# Nanobody loop changes against ribonuclease P protein component 3

The target is ribonuclease P protein component 3 from a Candidatus Bathyarchaeota archaeon.

Target sequence: MKRLFVDLHLCPPMNQIEKVRSLVEKSAELGYNAVGLTLPIKMKKENIDIIRKICEDLGLDFVTRIDLAPKRAKELLNILKRIRRKFEVIAVQCNTKEVAIQAAKDRRVDLLLFSLNNPKRHFFSASEASLASEKNSALEINLAPLLYLGGAARIRLMKILRRDVLIARKFGVPIVLSSGCDSPHLLRKPEDYAFLAYLIGLDPYVARESLSSNPMEIIKRNRKKLSPNYVCPGVYIVKRGEDC

Starting nanobody, numbered sequentially along the chain: QVQLQESGGGLVQPGGSLRLSCAASGFTVSSKAMGWFRQAPGKEREFVAASSAETDITNYADSVKGRFTISTDNAKNTVYLQMNSLNSGDTAVYYCAARKGSIFVSSTPEAYAYWGQGTQVTVSS

Folding the sequences together gives this model.
């Protein structure tokens, strides 16, 4: 059976529908089956439905995503309390150690992102990895920077990512690979992204899981939890009647 | 302390069936993604089957799909591998494994944190 590929991190300007269309059209052309688009915290349902229709017409499963960049752990907790059920996927940009630890241990956080610009602010370590592996969050690695950086900057990026891959492997942290870009020319076929992942130390089988089953399993779990029949793990509201 | 103990291996004729059991202690089987792997002499450990109760996902290696079934009994805190239509290529030591988390199933052994001691399955004519 054909493997289903996912790019959970498309970042178009959401107020420019033709840029949204161009990016999702390119994703469909490249062989992705599901795409996550980063949404603003408030967006009219009407506008979300337009994007869903565009994706459906292309045969894409549209996944709602929000990226949070809180400065403090308490801010993260307050935001999650308000918005967890409004988005299918929640990612946290871990720009402080305090947030990195809180995000990694919180079951409501699906994806952990870390700064690649400043090694002193790169907070993915054994502590975060141990928590993430137990609490079902994944390390997300955006691959577009490997395409647009060159020379020494690309080499430094690869060293950071190779370290993160080794830590994730040691602690059994799931990895999600995604584009993380706003422009179609940085998108690549799943196999091309898997090759980039090989260059940063992902085993080819892990790279394919990171582009397919890992993001799909996040989507499936969260859609189950957001279902109106869902109560808690293993418990569903069953309608009593003759059609049961 | 997390522990996994396999049982139910043995000698079986081609076309026969076996059911392997993996008794878990120190955690509930529904709280972790669970897997079965196998290793033949001189070969690397290979994926057989995995499941997550939280997502209801089950995965099987292509070589066993349709012949093997992974299942759980929460009351006994036990994971099973029902193996039907066995052939000589199924001869191996079978290992039960668990991840730290409950969602992500994986076909890579390195993703699994906890391992049993293994049980031998031998299919001979």
């Amino acid at each position: 059976m054909k493997r289903l590929f996912v790019d959970l991190h498309l970042c178009p300007p959401m107020n420019q529908i033709e840029k949204v269309r161009s990016l999702v059209e390119k994703s469909a052309e490249l062989g992705y089956n599901a795409v996550g688009l980063t949404l603003p915290i408030k967006m009219k349902k009407e506008n979300i439905d337009i994007i869903r229709k565009i994706c459906e017409d292309l045969g894409l499963d549209f996944v709602t995503r929000i990226d949070l960049a809180p400065k403090r752990a308490k801010e993260l907790l307050n935001i999650l309390k308000r918005i967890r059920r409004k988005f299918e996927v929640i990612a946290v940009q871990c720009n402080t150690k305090e947030v990195a630890i809180q995000a990694a241990k919180d079951r409501r956080v699906d994806l952990l992102l870390f700064s690649l610009n400043n090694p002193k602010r790169h907070f993915f370590s054994a502590s975060e990895a141990s928590l993430a592996s137990e609490k079902n969050s994944a390390l997300e690695i955006n691959l577009a920077p490997l395409l647009y950086l060159g020379g020494a900057a690309r080499i430094r990026l690869m060293k950071i990512l190779r370290r993160d891959v080794l830590i994730a492997r040691k602690f059994g942290v799931p990895i999600v690979l995604s584009s993380g870009c706003d422009s179609p020319h940085l998108l690549r076929k799943p196999e091309d992204y898997a090759f980039l992942a090989y260059l940063i130390g992902l085993d080819p089988y892990v790279a394919r899981e990171s582009l397919s089953s890992n993001p799909m399993e996040i989507i499936k779990r969260n859609r189950k939890k957001l279902s109106p029949n869902y109560v808690c793990p293993g418990v569903y509201i069953v309608k009593r009647g003759e059609d049961c | 302390q997390v522990q996994l103990q396999e049982s139910g291996g043995g000698l079986v004729q081609p076309g026969g069936s076996l059911r392997l059991s993996c008794a878990a202690s120190g955690f509930t089987v529904s709280s972790k993604a669970m897997g079965w792997f196998r290793q033949a002499p001189g070969k690397e450990r290979e994926f057989v089957a995995a499941s997550s109760a939280e997502t209801d996902i089950t995965n099987y290696a292509d070589s066993v799909k349709g012949r093997f079934t992974i299942s759980t009994d929460n009351a006994k805190n036990t994971v099973y591998l029902q193996m039907n239509s066995l052939n000589s290529g199924d001869t191996a030591v079978y290992y039960c494994a668990a991840r730290k988390g409950s969602i992500f199933v994986s076909s890579t052994p390195e993703a699994y944190a906890y391992w049993g001691q293994g049980t031998q399955v031998t299919v001979s004519s």

Every structure and every outcome described here is computed rather than measured.

## CDR2 and the middle of CDR3

The first mutant makes two changes to the starting nanobody, D56->N and F104->W. D56 in CDR2 forms a salt bridge with target K224, while F104 in CDR3 rests against target N136, P174, N214 and I218. Predicted affinity decreases sharply, and no reliable binding pose emerges. The larger ring may crowd its site, but the lost charge cannot be ruled out. The starting sequence remains the working design.

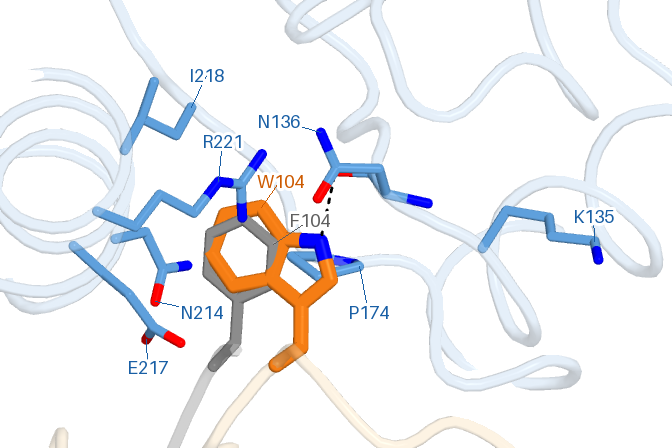
F104->W near target N136, P174, N214 and I218, with the old side chain gray, the new one orange and target residues blue. The close-ups each come from a single predicted structure, whose polar contacts are dashed; the discussion ignores those that don't recur across predictions.

Next come T55->Y and V105->K. T55 lies against target R221, and the backbone of V105 hydrogen-bonds to target E217. The pair is predicted to be very harmful. The mutant's placement is uncertain, so contacts cannot show whether the bulky ring or the new charge is responsible.

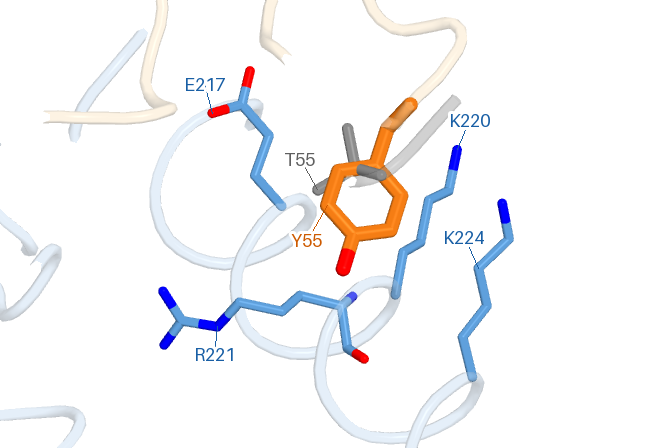
T55->Y beside target E217, K220, R221 and K224.

F104->A and V105->R together replace the ring lying on target P174 and I218 and the neighbor bonded to target E217. This mutant scores far below the working design and has no dependable pose. Alanine probably leaves the ring's site underfilled, though arginine may add a cost of its own.

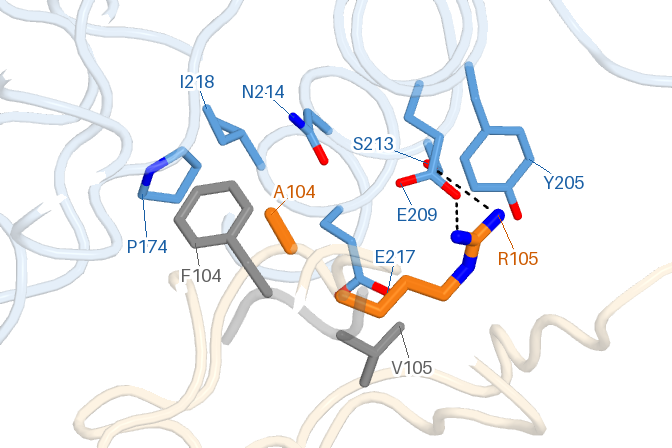
F104->A and V105->R with target P174, E209, N214, E217 and I218.

E54->D and D56->H alter two acidic CDR2 residues. E54 packs and pairs with target R221 and makes a backbone hydrogen bond to target K224, the salt-bridge partner of D56. There is a large decrease in predicted affinity. D54 only grazes K224, and H56 finds no lasting partner. Binder T55 and F104 gain contacts with target E217, while V105 loses its backbone bond to it. The cost may come from this wider rearrangement as much as from the missing salt bridges.

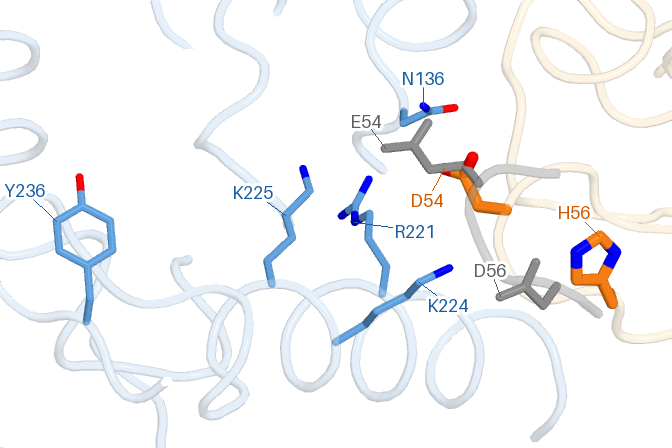
E54->D and D56->H near target R221, K224 and K225.

F104->L is made alone, at the position touching target N136, P174, N214 and I218. It is predicted to be strongly harmful, leaving no well-defined complex. Leucine is still hydrophobic, so the site seems to need the size and flat shape of the phenyl ring as well.

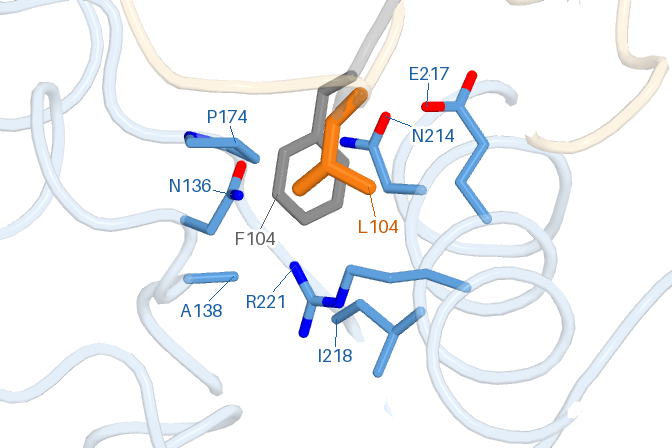
F104->L among target N136, P174, N214 and I218.

In CDR2, T55->I and D56->P replace the residues that meet target R221 and K224, respectively. Predicted affinity decreases steeply, and the binder cannot be placed with confidence. Removing the threonine hydroxyl and constraining the loop with proline are both plausible causes.

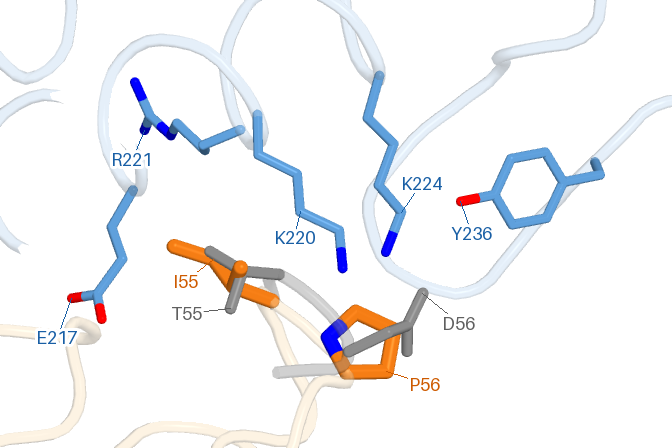
T55->I and D56->P, laid onto the working design's pose, near target E217, R221 and K224.

## Along CDR3

R99->D reverses the charge of a binder residue that hydrogen-bonds to the backbone of target G172. The mutant scores far below the working design, with no trustworthy pose. Aspartate cannot donate hydrogen bonds as arginine does, and its shorter reach and negative charge may also matter.

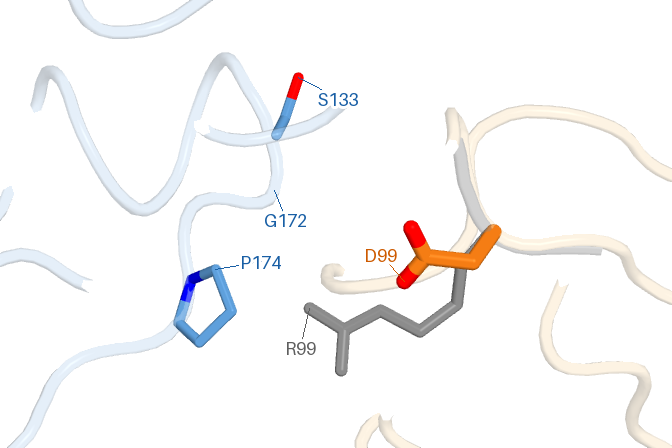
R99->D, overlaid on the working design's pose, with target S133, G172 and P174.

R99->Y is combined with F104->L, changing both the partner of target G172 and the ring over target P174. The combination is predicted to be very harmful, and its binding geometry is unresolved. Because F104->L already has a large cost alone, this says little about tyrosine at 99.

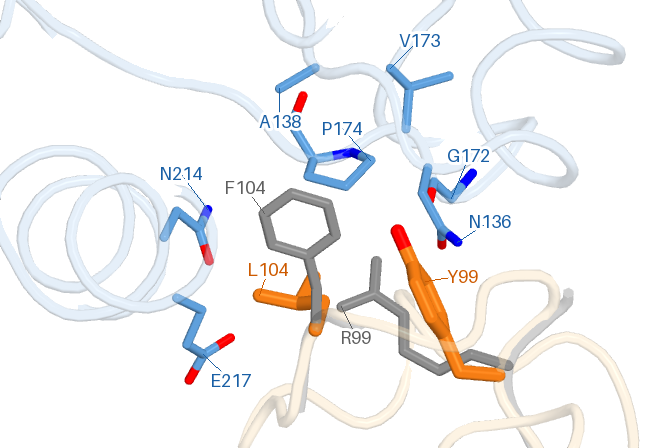
R99->Y and F104->L, placed on the working design's pose, near target N136, G172, P174 and N214.

I103->F and V105->I enlarge the residues flanking binder F104. I103 touches target N136 and R221, with a backbone hydrogen bond to the former, and V105 bonds through its backbone to target E217. Predicted affinity decreases greatly, and no convincing pose remains. Both changes preserve hydrophobic character, which suggests that at least one position is sensitive to size or shape.

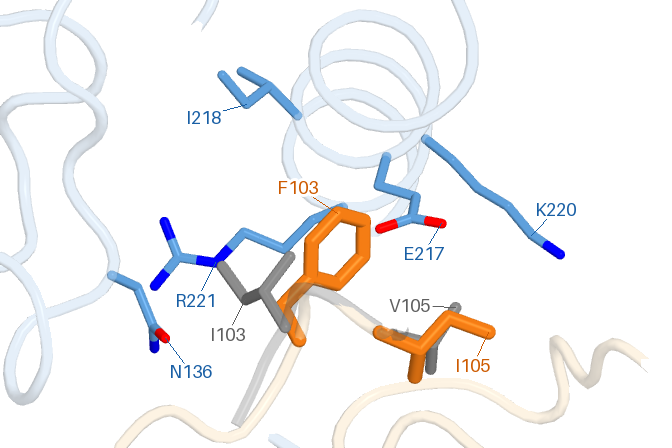
I103->F and V105->I, laid onto the working design's pose, beside target N136, E217 and R221.

E54->Q and R99->W remove a charge from each of the two loops, where E54 pairs with target R221 and R99 bonds to target G172. The result scores far below the working design. With the complex poorly defined, there are no contacts to explain the loss or assign it to either change.

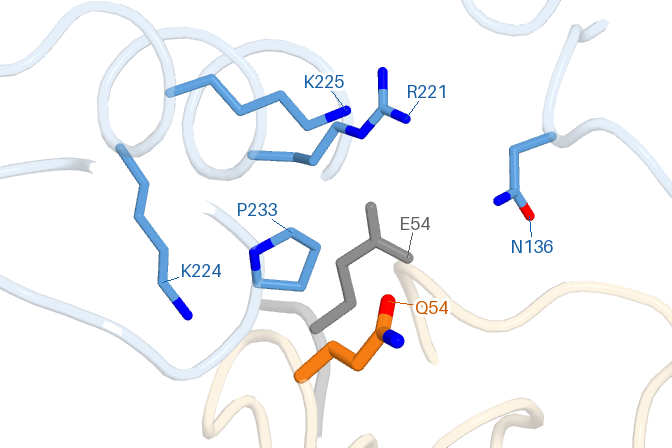
E54->Q, overlaid on the working design's pose, near target R221, K224 and K225.

Farther along CDR3 come S106->R and T108->L. S106 hydrogen-bonds to target E209, and T108 sits against target V206. Predicted affinity increases, and this mutant becomes the working design.

R106 forms a salt bridge with E209, lies along target P174 and hydrogen-bonds to the backbone of target G172. L108 keeps the V206 contact and also reaches target R169. Elsewhere, binder T55 now bonds to and packs against target E217, and binder I57 meets target M216. The salt bridges from binder E54 and D56 disappear, as does the contact of binder K100 with target S133, so these appear dispensable here. The longer side chains probably help by covering surface that serine and threonine do not reach, though this mutant cannot divide the credit between them.

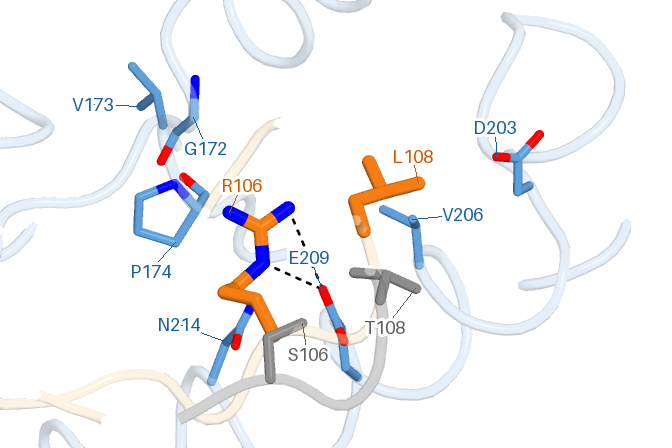
S106->R and T108->L with target G172, P174, V206 and E209.

R106->S restores serine while keeping L108, taking away the arginine that touches target G172, P174 and E209. The reversal is predicted to be strongly harmful. Serine holds only a hydrogen bond to E209. Binder D56 and K100 recover their earlier contacts, while T55 and I57 lose their new ones. This isolates R106 as an important contributor, probably because it supplies charge pairing, packing and a hydrogen bond at once. The working design keeps both R106 and L108.

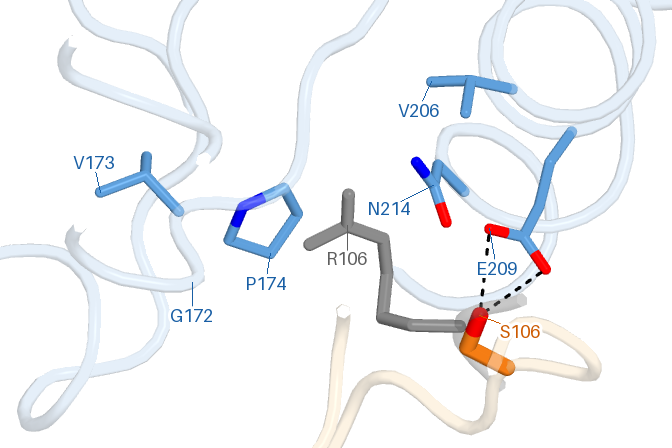
R106->S beside target G172, P174 and E209.

## Around target E217, R221 and N136

T55->Q lengthens a binder residue that now hydrogen-bonds to target E217 and nestles against E217, K220 and R221. Predicted affinity decreases sharply, with no reliable pose. Glutamine can also form hydrogen bonds, so the compact shape of threonine may be what suits this helix surface. The earlier paired changes to tyrosine and isoleucine are consistent with a need for a small polar residue.

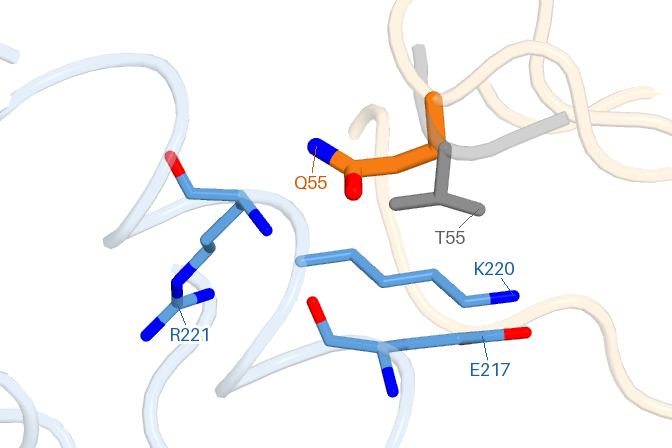
T55->Q against target E217, K220 and R221.

I103->R puts a charge where isoleucine contacts target N136, E217 and R221. The mutant scores far below the working design, and its position on the target is uncertain. Although E217 offers an opposite charge, arginine may be repelled by R221 or lose the close packing of the branched side chain.

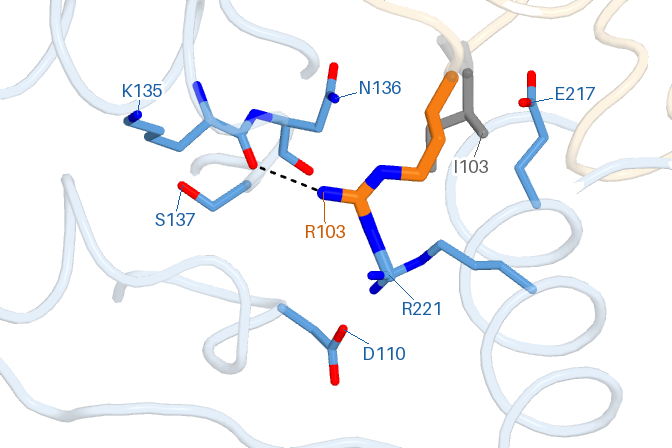
I103->R near target K135, N136, E217 and R221.

I103->P and R106->I change that same packing residue together with the arginine spanning target G172, P174 and E209. They are predicted to be very harmful, and no clear binding mode results. Isoleucine cannot make the polar contacts of arginine, which fits the loss seen on restoring serine. Proline may also distort the loop, but its effect is not separated.

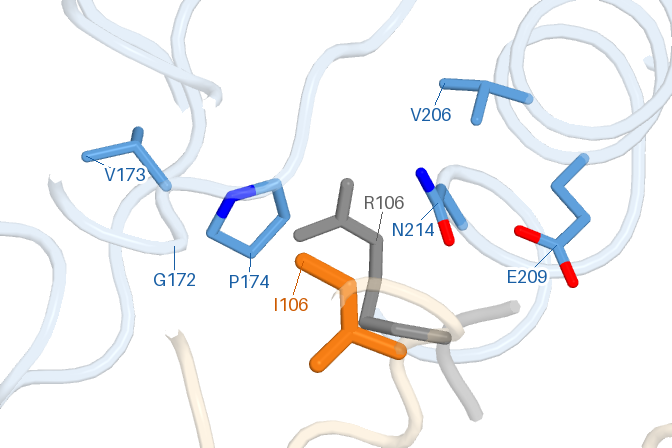
R106->I with target G172, P174, V206 and E209.

S102->P replaces a binder serine that hydrogen-bonds to target N136 through both backbone and side chain. The change is predicted to be helpful and is carried into the working design. P102 only brushes N136, and binder I103 loses its packing there too. Meanwhile, binder S52 gains a hydrogen bond to target E217, and framework residue D62 comes against target Y205. The local contacts do not explain the gain. Proline may hold CDR3 in a shape that seats the rest of the nanobody better.

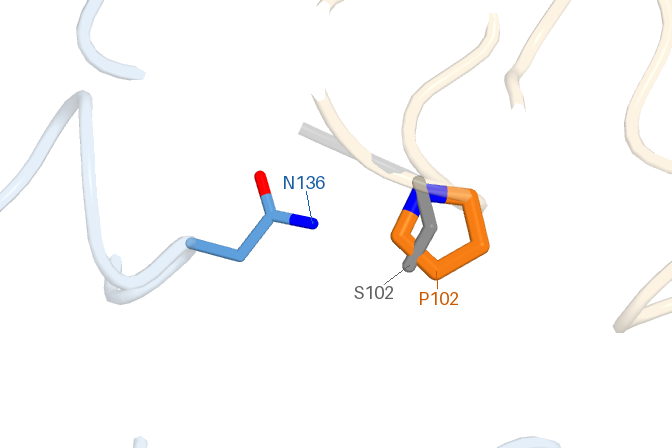
S102->P next to target N136.

## The whole interface

The best design carries S102->P, S106->R and T108->L. It scores far above the starting nanobody, and its interface is predicted with confidence.

Final sequence: QVQLQESGGGLVQPGGSLRLSCAASGFTVSSKAMGWFRQAPGKEREFVAASSAETDITNYADSVKGRFTISTDNAKNTVYLQMNSLNSGDTAVYYCAARKGPIFVRSLPEAYAYWGQGTQVTVSS

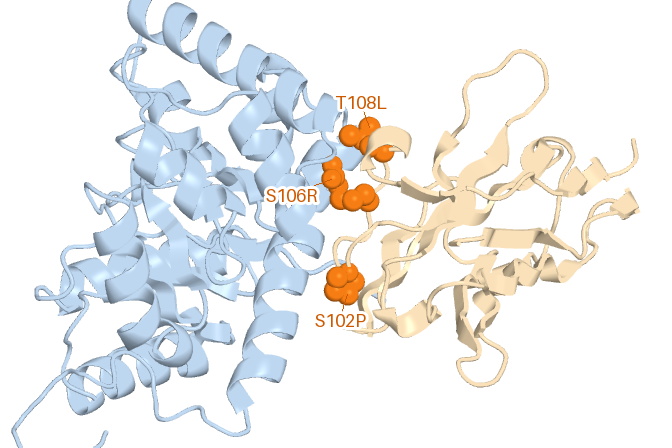
The final complex, with the target pale blue, the binder pale orange and the side chains changed by S102->P, S106->R and T108->L as orange spheres.

The predictions favor an interface carried mainly by CDR3. Phenylalanine at binder position 104 suits the site formed by target N136, P174, N214 and I218. Arginine at 106 has the length and charge to link target G172, P174 and E209. Moderately sized aliphatic residues, I103 and V105, lie against target E217. Proline is favored over serine at 102, even at the cost of hydrogen bonds. Leucine at 108 fits against target R169 and V206, although its separate benefit is not established.

Polar contacts surround this core. Binder R99 bonds to target N136 in the final model, and binder S107 to target E209. Binder K100, E110 and D62 pair with target E134, R169 and R208, respectively. In CDR2, the small hydroxyl residues S52 and T55 bond to target E217, with binder I57 packing alongside.

The predictions argue most directly against leucine at 104, serine at 106, aspartate at 99, arginine at 103 and glutamine at 55. Changes at 54, 56 and 105 lose only in combinations, so their individual requirements remain open. Overall, the modelled target favors a binder that preserves the shape of residues 103 to 105 and extends its reach from the positions beside them.